# Swaps in a minibinder against a DUF7480 protein

The target was a DUF7480 domain-containing protein from Enterobacterales, or possibly one domain of it: MRPDETAYVSKKGEKICFTIPEAEDYQPVYIAINPRGRPPGEQTFTQYPPLRVDNGWLCIPPSFYPFPDSSSVPFIVETILHSSATNKPARTFVAGVGLSNGRVYAVPLTNKEITR

The starting binder was a helical miniprotein of 69 residues: RSVLREVAREAKRRGPAAFRRFMLFLLELRSSKGNAEARREVLREYLENASLDPRIAARLFEAIEEELQ

Structure prediction before any mutation:
Amino acid sequence: MRPDETAYVSKKGEKICFTIPEAEDYQPVYIAINPRGRPPGEQTFTQYPPLRVDNGWLCIPPSFYPFPDSSSVPFIVETILHSSATNKPARTFVAGVGLSNGRVYAVPLTNKEITR
Amino acid sequence: RSVLREVAREAKRRGPAAFRRFMLFLLELRSSKGNAEARREVLREYLENASLDPRIAARLFEAIEEELQ
């Protein structure tokens, strides 16, 4: 299992956004957002989410996922991006999102979280 | 194909990690169309990591090999 790519996280207005380097025409076909430590049987995901990569950013509006203003544990965001171009491989990303008083910051991931 | 639907249902039931693996498998199968060796490698890798019921795994193997004919 090869490691996922990691992404810079930023808050843009009410959205939480991730940089996608060399995004080209890649778009999300899978996203999972769960607090770290949530048991696997309780974790959730969305196939073909109504999200887009735009100008190298994948942004998550509160209407899709309402991140809390503060959390004692980070949220782990995982996505699969797919290109419709012939023979381009799927890309996988993982990011840890810390939340404190309405601010977001990147949180280091464990090797297990990176190599999933 | 009915075996793929069964595998999808089981992967979805097991949670995000299992379903993520299944989606990557499907995407890699699609991107390897017309390349039998690549498709066999994709299939082998998935079967090694998916922890499927052996009967389901055997049916998936047969279905994909028939497609390569």

The site lay across the target's strands, where Val29, Tyr30, Ile80 and Thr92 offered a largely nonpolar surface. The target's Gln43, Phe45 and Gln47 flanked it in a loop, and its Asp4 and Glu78 placed negative charge nearby. The binder met this surface mainly with helix 2, using Pro16, Phe19, Arg20, Met23, Leu24 and Leu27, while Lys12 from helix 1 rested on target Phe45.

Nothing was measured at the bench, and all structures and effects on binding are computed predictions. Each mutant was made from the best design up to that point, called the working design, and compared with it.

1. R20E reversed a charge on helix 2. The binder's Arg20 had formed a salt bridge with target Asp4, lain against Tyr30, Ile80 and Thr92, and hydrogen-bonded to the backbone of Arg116. The result was a large predicted loss. The mutant could not be placed reliably on the target, so there were no new contacts to read, but repulsion from target Asp4 and Glu78 was a likely cause.

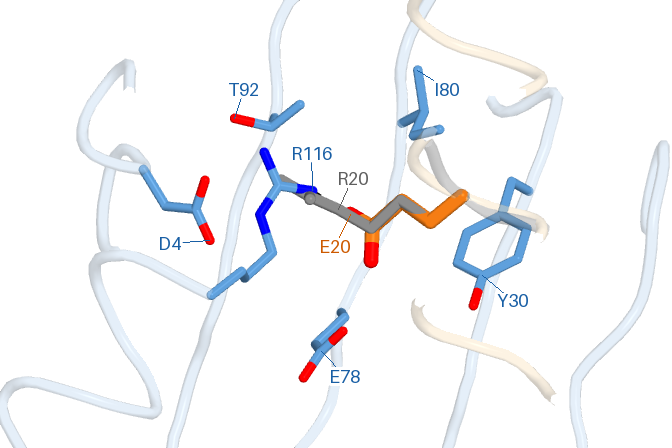
R20E is shown with the old side chain in gray, the new one in orange, and target residues, including Asp4, Tyr30, Glu78 and Arg116, in blue. The close-ups each come from a single predicted structure, whose polar contacts are dashed; only those that persist from model to model count as bonds in the text.

2. G15L/R20K changed a binder loop glycine that grazed target Pro40 and Phe45, along with the arginine that paired with target Asp4. Predicted binding was reduced, and no dependable binding geometry emerged. Lysine keeps the charge but has less reach and fewer hydrogen-bond donors, while leucine cannot easily adopt some backbone angles open to glycine. Either swap could have been responsible.

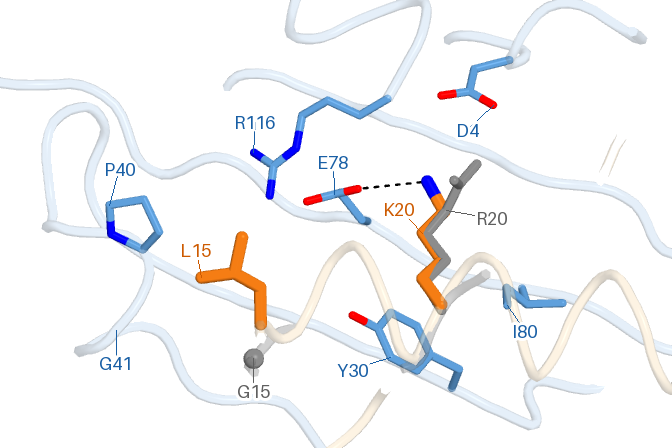
G15L/R20K is shown with target Asp4, Tyr30, Pro40, Gly41, Glu78, Ile80 and Arg116.

3. P16A replaced the proline at the start of binder helix 2, whose ring sat against target Gln43, Thr44 and Phe45 and whose backbone hydrogen-bonded to Tyr30. The calculation strongly favored this mutant, and it became the working design. Ala16 gave up the ring's packing but kept the bond to target Tyr30 and added a backbone hydrogen bond to Gln43. The binder's Arg21 also reached target Arg116, and its Met23 reached target Ile80. Alanine is smaller than proline and has a free backbone NH, which probably let this end of the helix settle more comfortably against the target loop.

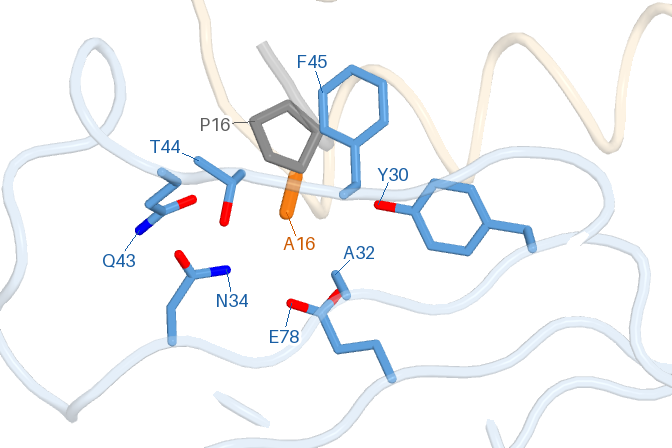
P16A is shown among target residues including Tyr30, Gln43, Thr44 and Phe45.

4. S31E put a longer, acidic side chain farther along helix 2, where the serine had made no lasting contact with the target. Predicted binding was essentially unchanged, and the working design stayed as it was. Glu31 only brushed target His82, Lys88, Pro89 and Ala90, apparently too lightly to matter.

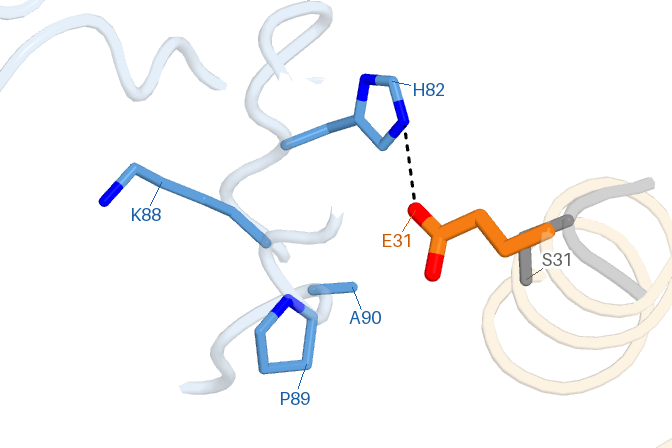
S31E is shown beside target His82, Lys88, Pro89 and Ala90.

5. R14M removed a charge from binder helix 1, at an arginine that only skimmed target Pro40. The swap was expected to hurt. Met14 found no steady partner, and although binder Ala16 and Leu27 gained some packing, Ala16 lost its hydrogen bond to target Gln43 and binder Arg21 let go of target Arg116. The cost therefore seemed indirect, perhaps a shift in how the binder sat.

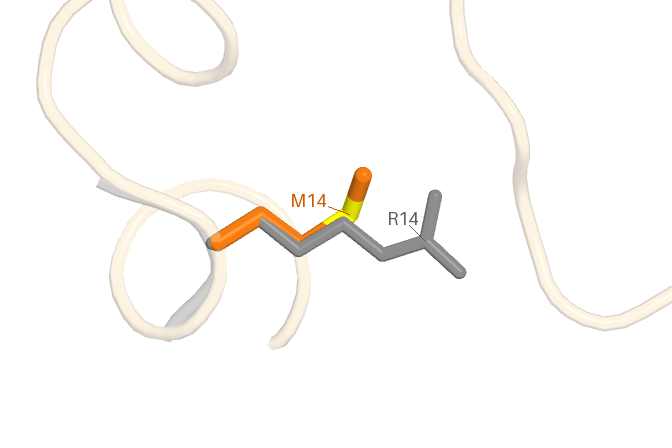
R14M is shown with the old binder laid onto the new pose and no target residue close enough to draw.

6. M23T shortened the binder methionine that lay across target Val29, Tyr30, Tyr48 and Ile80. This mutant was far inferior by the score. Of those partners Thr23 kept only Ile80, and new contacts elsewhere, with target Phe45 and Met1, did not compensate. A long, flexible side chain can spread over such a nonpolar patch, whereas threonine was probably too short and polar, besides being a poorer helix former.

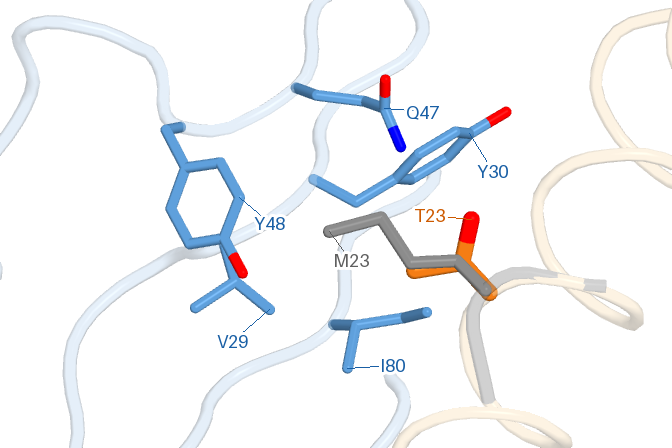
M23T is shown with target Val29, Tyr30, Gln47, Tyr48 and Ile80.

7. R20L/E45K combined swaps on helices 2 and 3. In the working design, Arg20 lay on target Tyr30 and Ile80, paired with Glu78 and bonded to the Arg116 backbone, while binder Glu45 hardly reached target Met1. There was no appreciable predicted gain or loss, and neither swap was kept. Leu20 retained the packing on target Tyr30 and Ile80 without the polar bonds, and Lys45 remained marginal. This suggested that nonpolar contact supplied much of the value of position 20, although E45K might have offset a loss there.

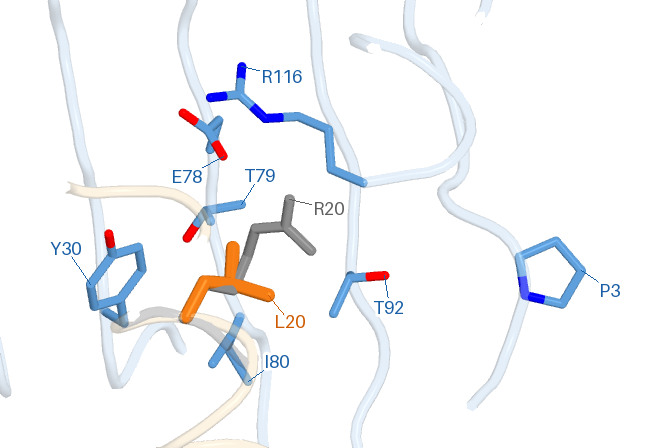
R20L is shown with target residues including Tyr30, Glu78, Ile80 and Arg116.

8. R20E was now made in the Ala16 background, again replacing the arginine that contacted target Tyr30, Glu78, Ile80 and Arg116. Predicted binding was sharply reduced. Glu20 still lay against target Tyr30 and Ile80 and even formed a salt bridge with Arg116, but its carboxylate sat close to Asp4 and Glu78. The binder's Arg21 and Met23 also lost packing. Since uncharged leucine had been tolerated in the previous mutant, repulsion between acids was a better explanation than the missing positive charge alone.

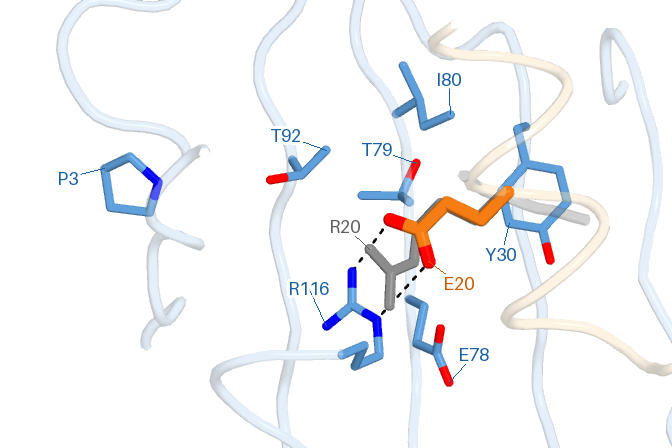
R20E is shown with target residues including Tyr30, Glu78, Ile80, Thr92 and Arg116.

9. L24Q/S31E changed the binder leucine that rested on target Thr92 and the serine that had no regular partner. The pair gave a predicted gain and joined Ala16 in the working design. Gln24 stayed on target Thr92, while Glu31 now formed a salt bridge with target Arg2, lay against Pro89 and hydrogen-bonded to the Ala90 backbone. Binder Leu27 picked up target Ala90 and binder Glu45 bonded to the backbone of target Met1, although contacts with target Arg116 and Tyr48 were lost. Because S31E alone had been neutral, glutamine may have allowed a seating in which the glutamate could engage. L24Q was not tried by itself, so its independent worth remained unknown.

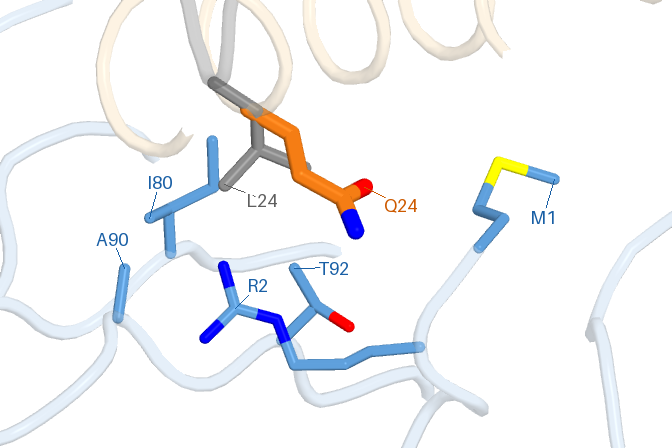
L24Q is shown with target Met1, Arg2, Ile80, Ala90 and Thr92.

10. E41R reversed a charge on binder helix 3, at a glutamate with no persistent target contact. The calculation had no real preference, so the swap was not carried forward. Arg41 likewise stayed clear of the target, and the only addition was binder Asn49 touching target Met1, as seemed reasonable for a swap outside the interface.

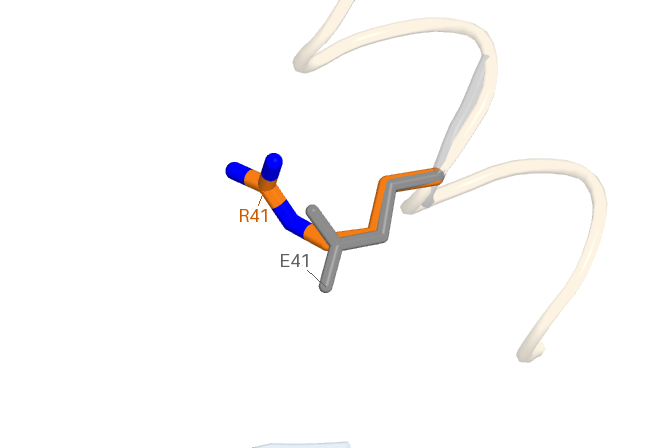
E41R is shown with no target residue near enough to draw.

11. E28D/A58R shortened binder Glu28, which lay along target Arg2 and formed a salt bridge with it, and replaced a helix 4 alanine that did not engage the target. Together the swaps were expected to hurt. Neither new side chain held a target contact. Binder Gln24 lost its packing on target Thr92, and binder Glu31 lost target Pro89 and Ala90, though binder Arg21 gained contacts at the target's C-terminus. The shorter acid was the natural suspect, but this mutant alone could not separate the two swaps.

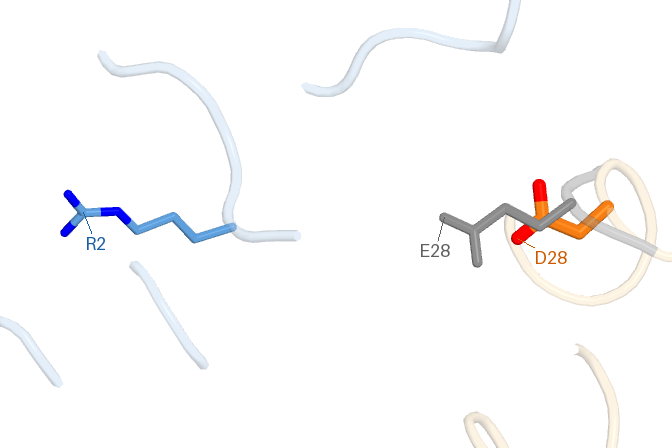
E28D is shown beside target Arg2.

12. R30V/E45L made two charged binder residues nonpolar. Arg30 had only grazed target His82, and Glu45 had hydrogen-bonded to the backbone of target Met1. The pair was strongly disfavored by the calculation, which produced no trustworthy complex. A leucine side chain cannot make that hydrogen bond, and β-branched valine may have weakened helix 2, but there were no contacts with which to test either idea.

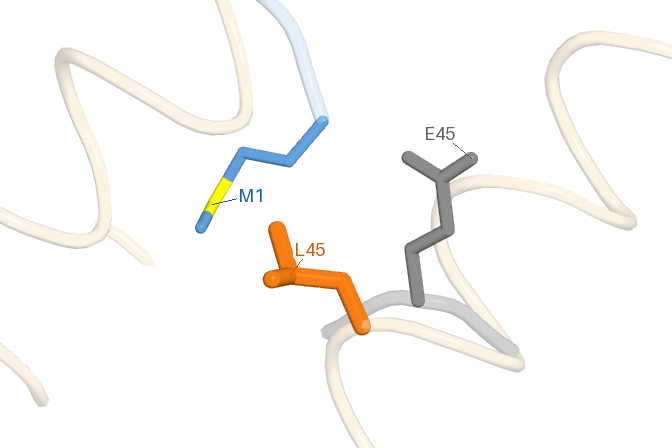
E45L is shown near target Met1, with the mutant laid onto the earlier design's pose.

13. F19M exchanged the binder's aromatic ring, nestled among target Tyr30, Phe45 and Gln47, for a flexible nonpolar chain. The mutant was inferior by the score. Met19 still touched both target aromatics but no longer Gln47, and binder Met23 slipped off target Val29. Hydrophobicity alone was apparently not enough, and the broad, rigid ring probably filled this space better.

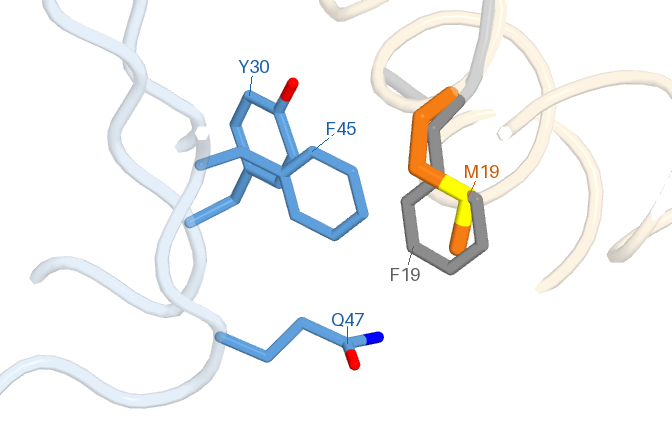
F19M is shown with target Tyr30, Phe45 and Gln47.

14. A17E/E66R altered binder Ala17, in glancing contact with target Tyr30, Gln43 and Glu78, and binder Glu66 on helix 4, which had no steady target partner. A large predicted loss followed, and the binder's position became uncertain. The likelier cause was a bulkier, acidic residue at position 17 facing target Glu78, though a contribution from E66R could not be excluded.

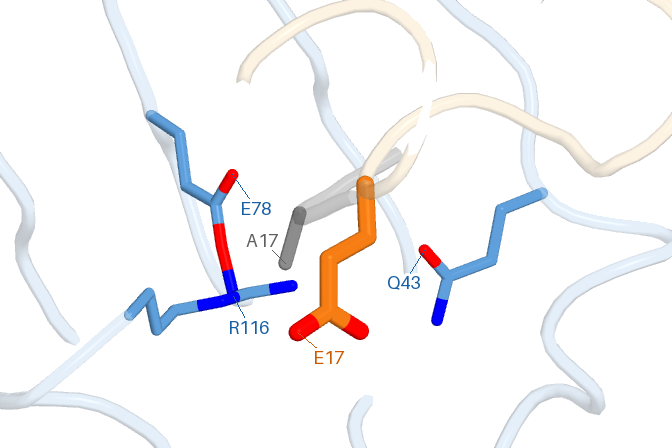
A17E is shown with target Gln43, Glu78 and Arg116.

15. R20E/E45S replaced binder Arg20, which by now bridged to both target Asp4 and Glu78 while lying on Tyr30 and Ile80, and binder Glu45, which bonded to the backbone of target Met1. Predicted binding fell steeply, and no convincing docked arrangement was found. This agreed with the other Glu20 mutants and pointed again to charge repulsion, leaving the effect of Ser45 unresolved.

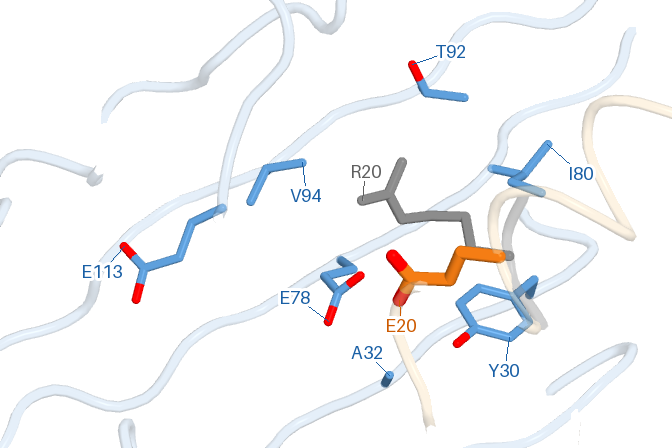
R20E is shown with the mutant laid onto the earlier design's pose, near target residues including Tyr30, Glu78, Ile80 and Glu113.

16. E28D, this time alone, took one methylene from the binder glutamate paired with target Arg2. The calculation disfavored it. Asp28 lost hold of that arginine, and binder Glu31 again lost target Pro89 and Ala90. At target Thr92, binder Gln24 traded packing for a hydrogen bond and binder Arg20 moved into contact, without making up the difference. With the charge conserved, reach was the probable issue, and this swap was enough to account for the predicted loss with E28D/A58R.

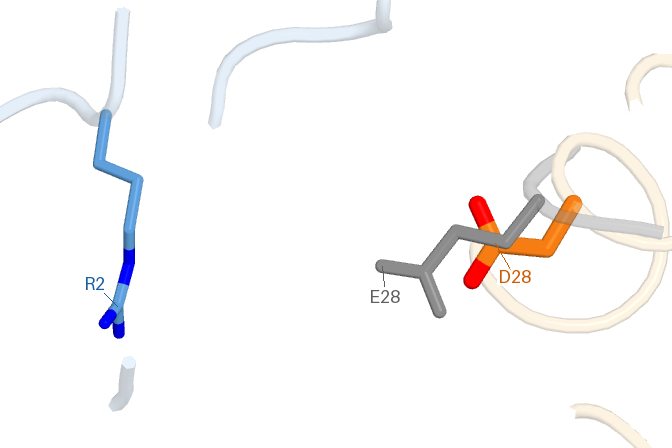
The single swap E28D is shown with target Arg2.

17. F19Q/Q24A put an amide in place of the binder ring that contacted target Tyr30, Phe45 and Gln47, and trimmed the binder glutamine resting on target Thr92. The combination was expected to hurt badly. Gln19 kept the two target aromatics but lost Gln47, and Ala24 merely brushed target Ile80. Binder Arg20, Leu27 and Glu31 each lost some packing, despite new contacts for Met23 and Glu31. A polar group probably suited the aromatic patch poorly, in keeping with the preference for phenylalanine over methionine, but the share due to Ala24 was unknown.

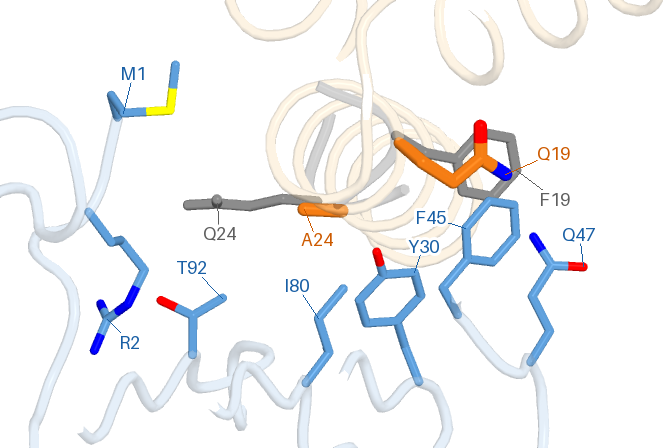
F19Q/Q24A is shown with target residues including Tyr30, Phe45, Gln47, Ile80 and Thr92.

The best design overall was mutant 9, which carried P16A/L24Q/S31E. It was far superior to the start by the score, and its interface was predicted with confidence.

Its sequence was: RSVLREVAREAKRRGAAAFRRFMQFLLELRESKGNAEARREVLREYLENASLDPRIAARLFEAIEEELQ

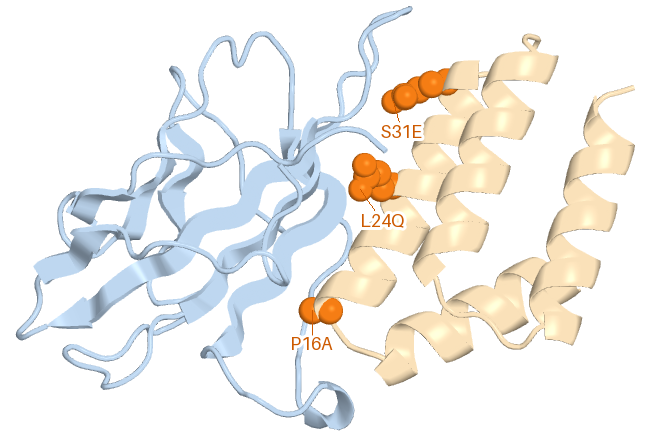
The whole final complex is shown with the target in pale blue, the binder in pale orange, and the side chains that differ from the start as orange spheres.

For this target, the predictions favored a helix with a nonpolar center and charges matched to the surrounding surface. At the center they preferred an aromatic ring at binder position 19, against target Tyr30, Phe45 and Gln47, and a long nonpolar side chain at position 23, over target Val29 and Tyr30. At binder position 16 they strongly preferred alanine to proline, with the backbone bonding to target Tyr30 and Gln43. Binder position 20 was well served by arginine, which covered target Tyr30 and Ile80 while pairing with Asp4 and Glu78, although leucine was tolerated alongside E45K.

Farther along the binder helix, the predictions favored a full-length glutamate at 28 to reach target Arg2, and the combination of Gln24 and Glu31 to engage target Thr92, Arg2, Pro89 and Ala90. The binder's Lys12, Arg21, Leu27 and Glu45 also made contacts in the final model, but none was varied alone.

The clearest thing to avoid was an acid facing target Asp4 and Glu78, at binder position 20 and probably also at 17. The predictions also argued against shortening Met23 or Glu28, giving up the ring of Phe19, or assuming that a binder residue with little direct contact, such as Arg14, could be changed freely.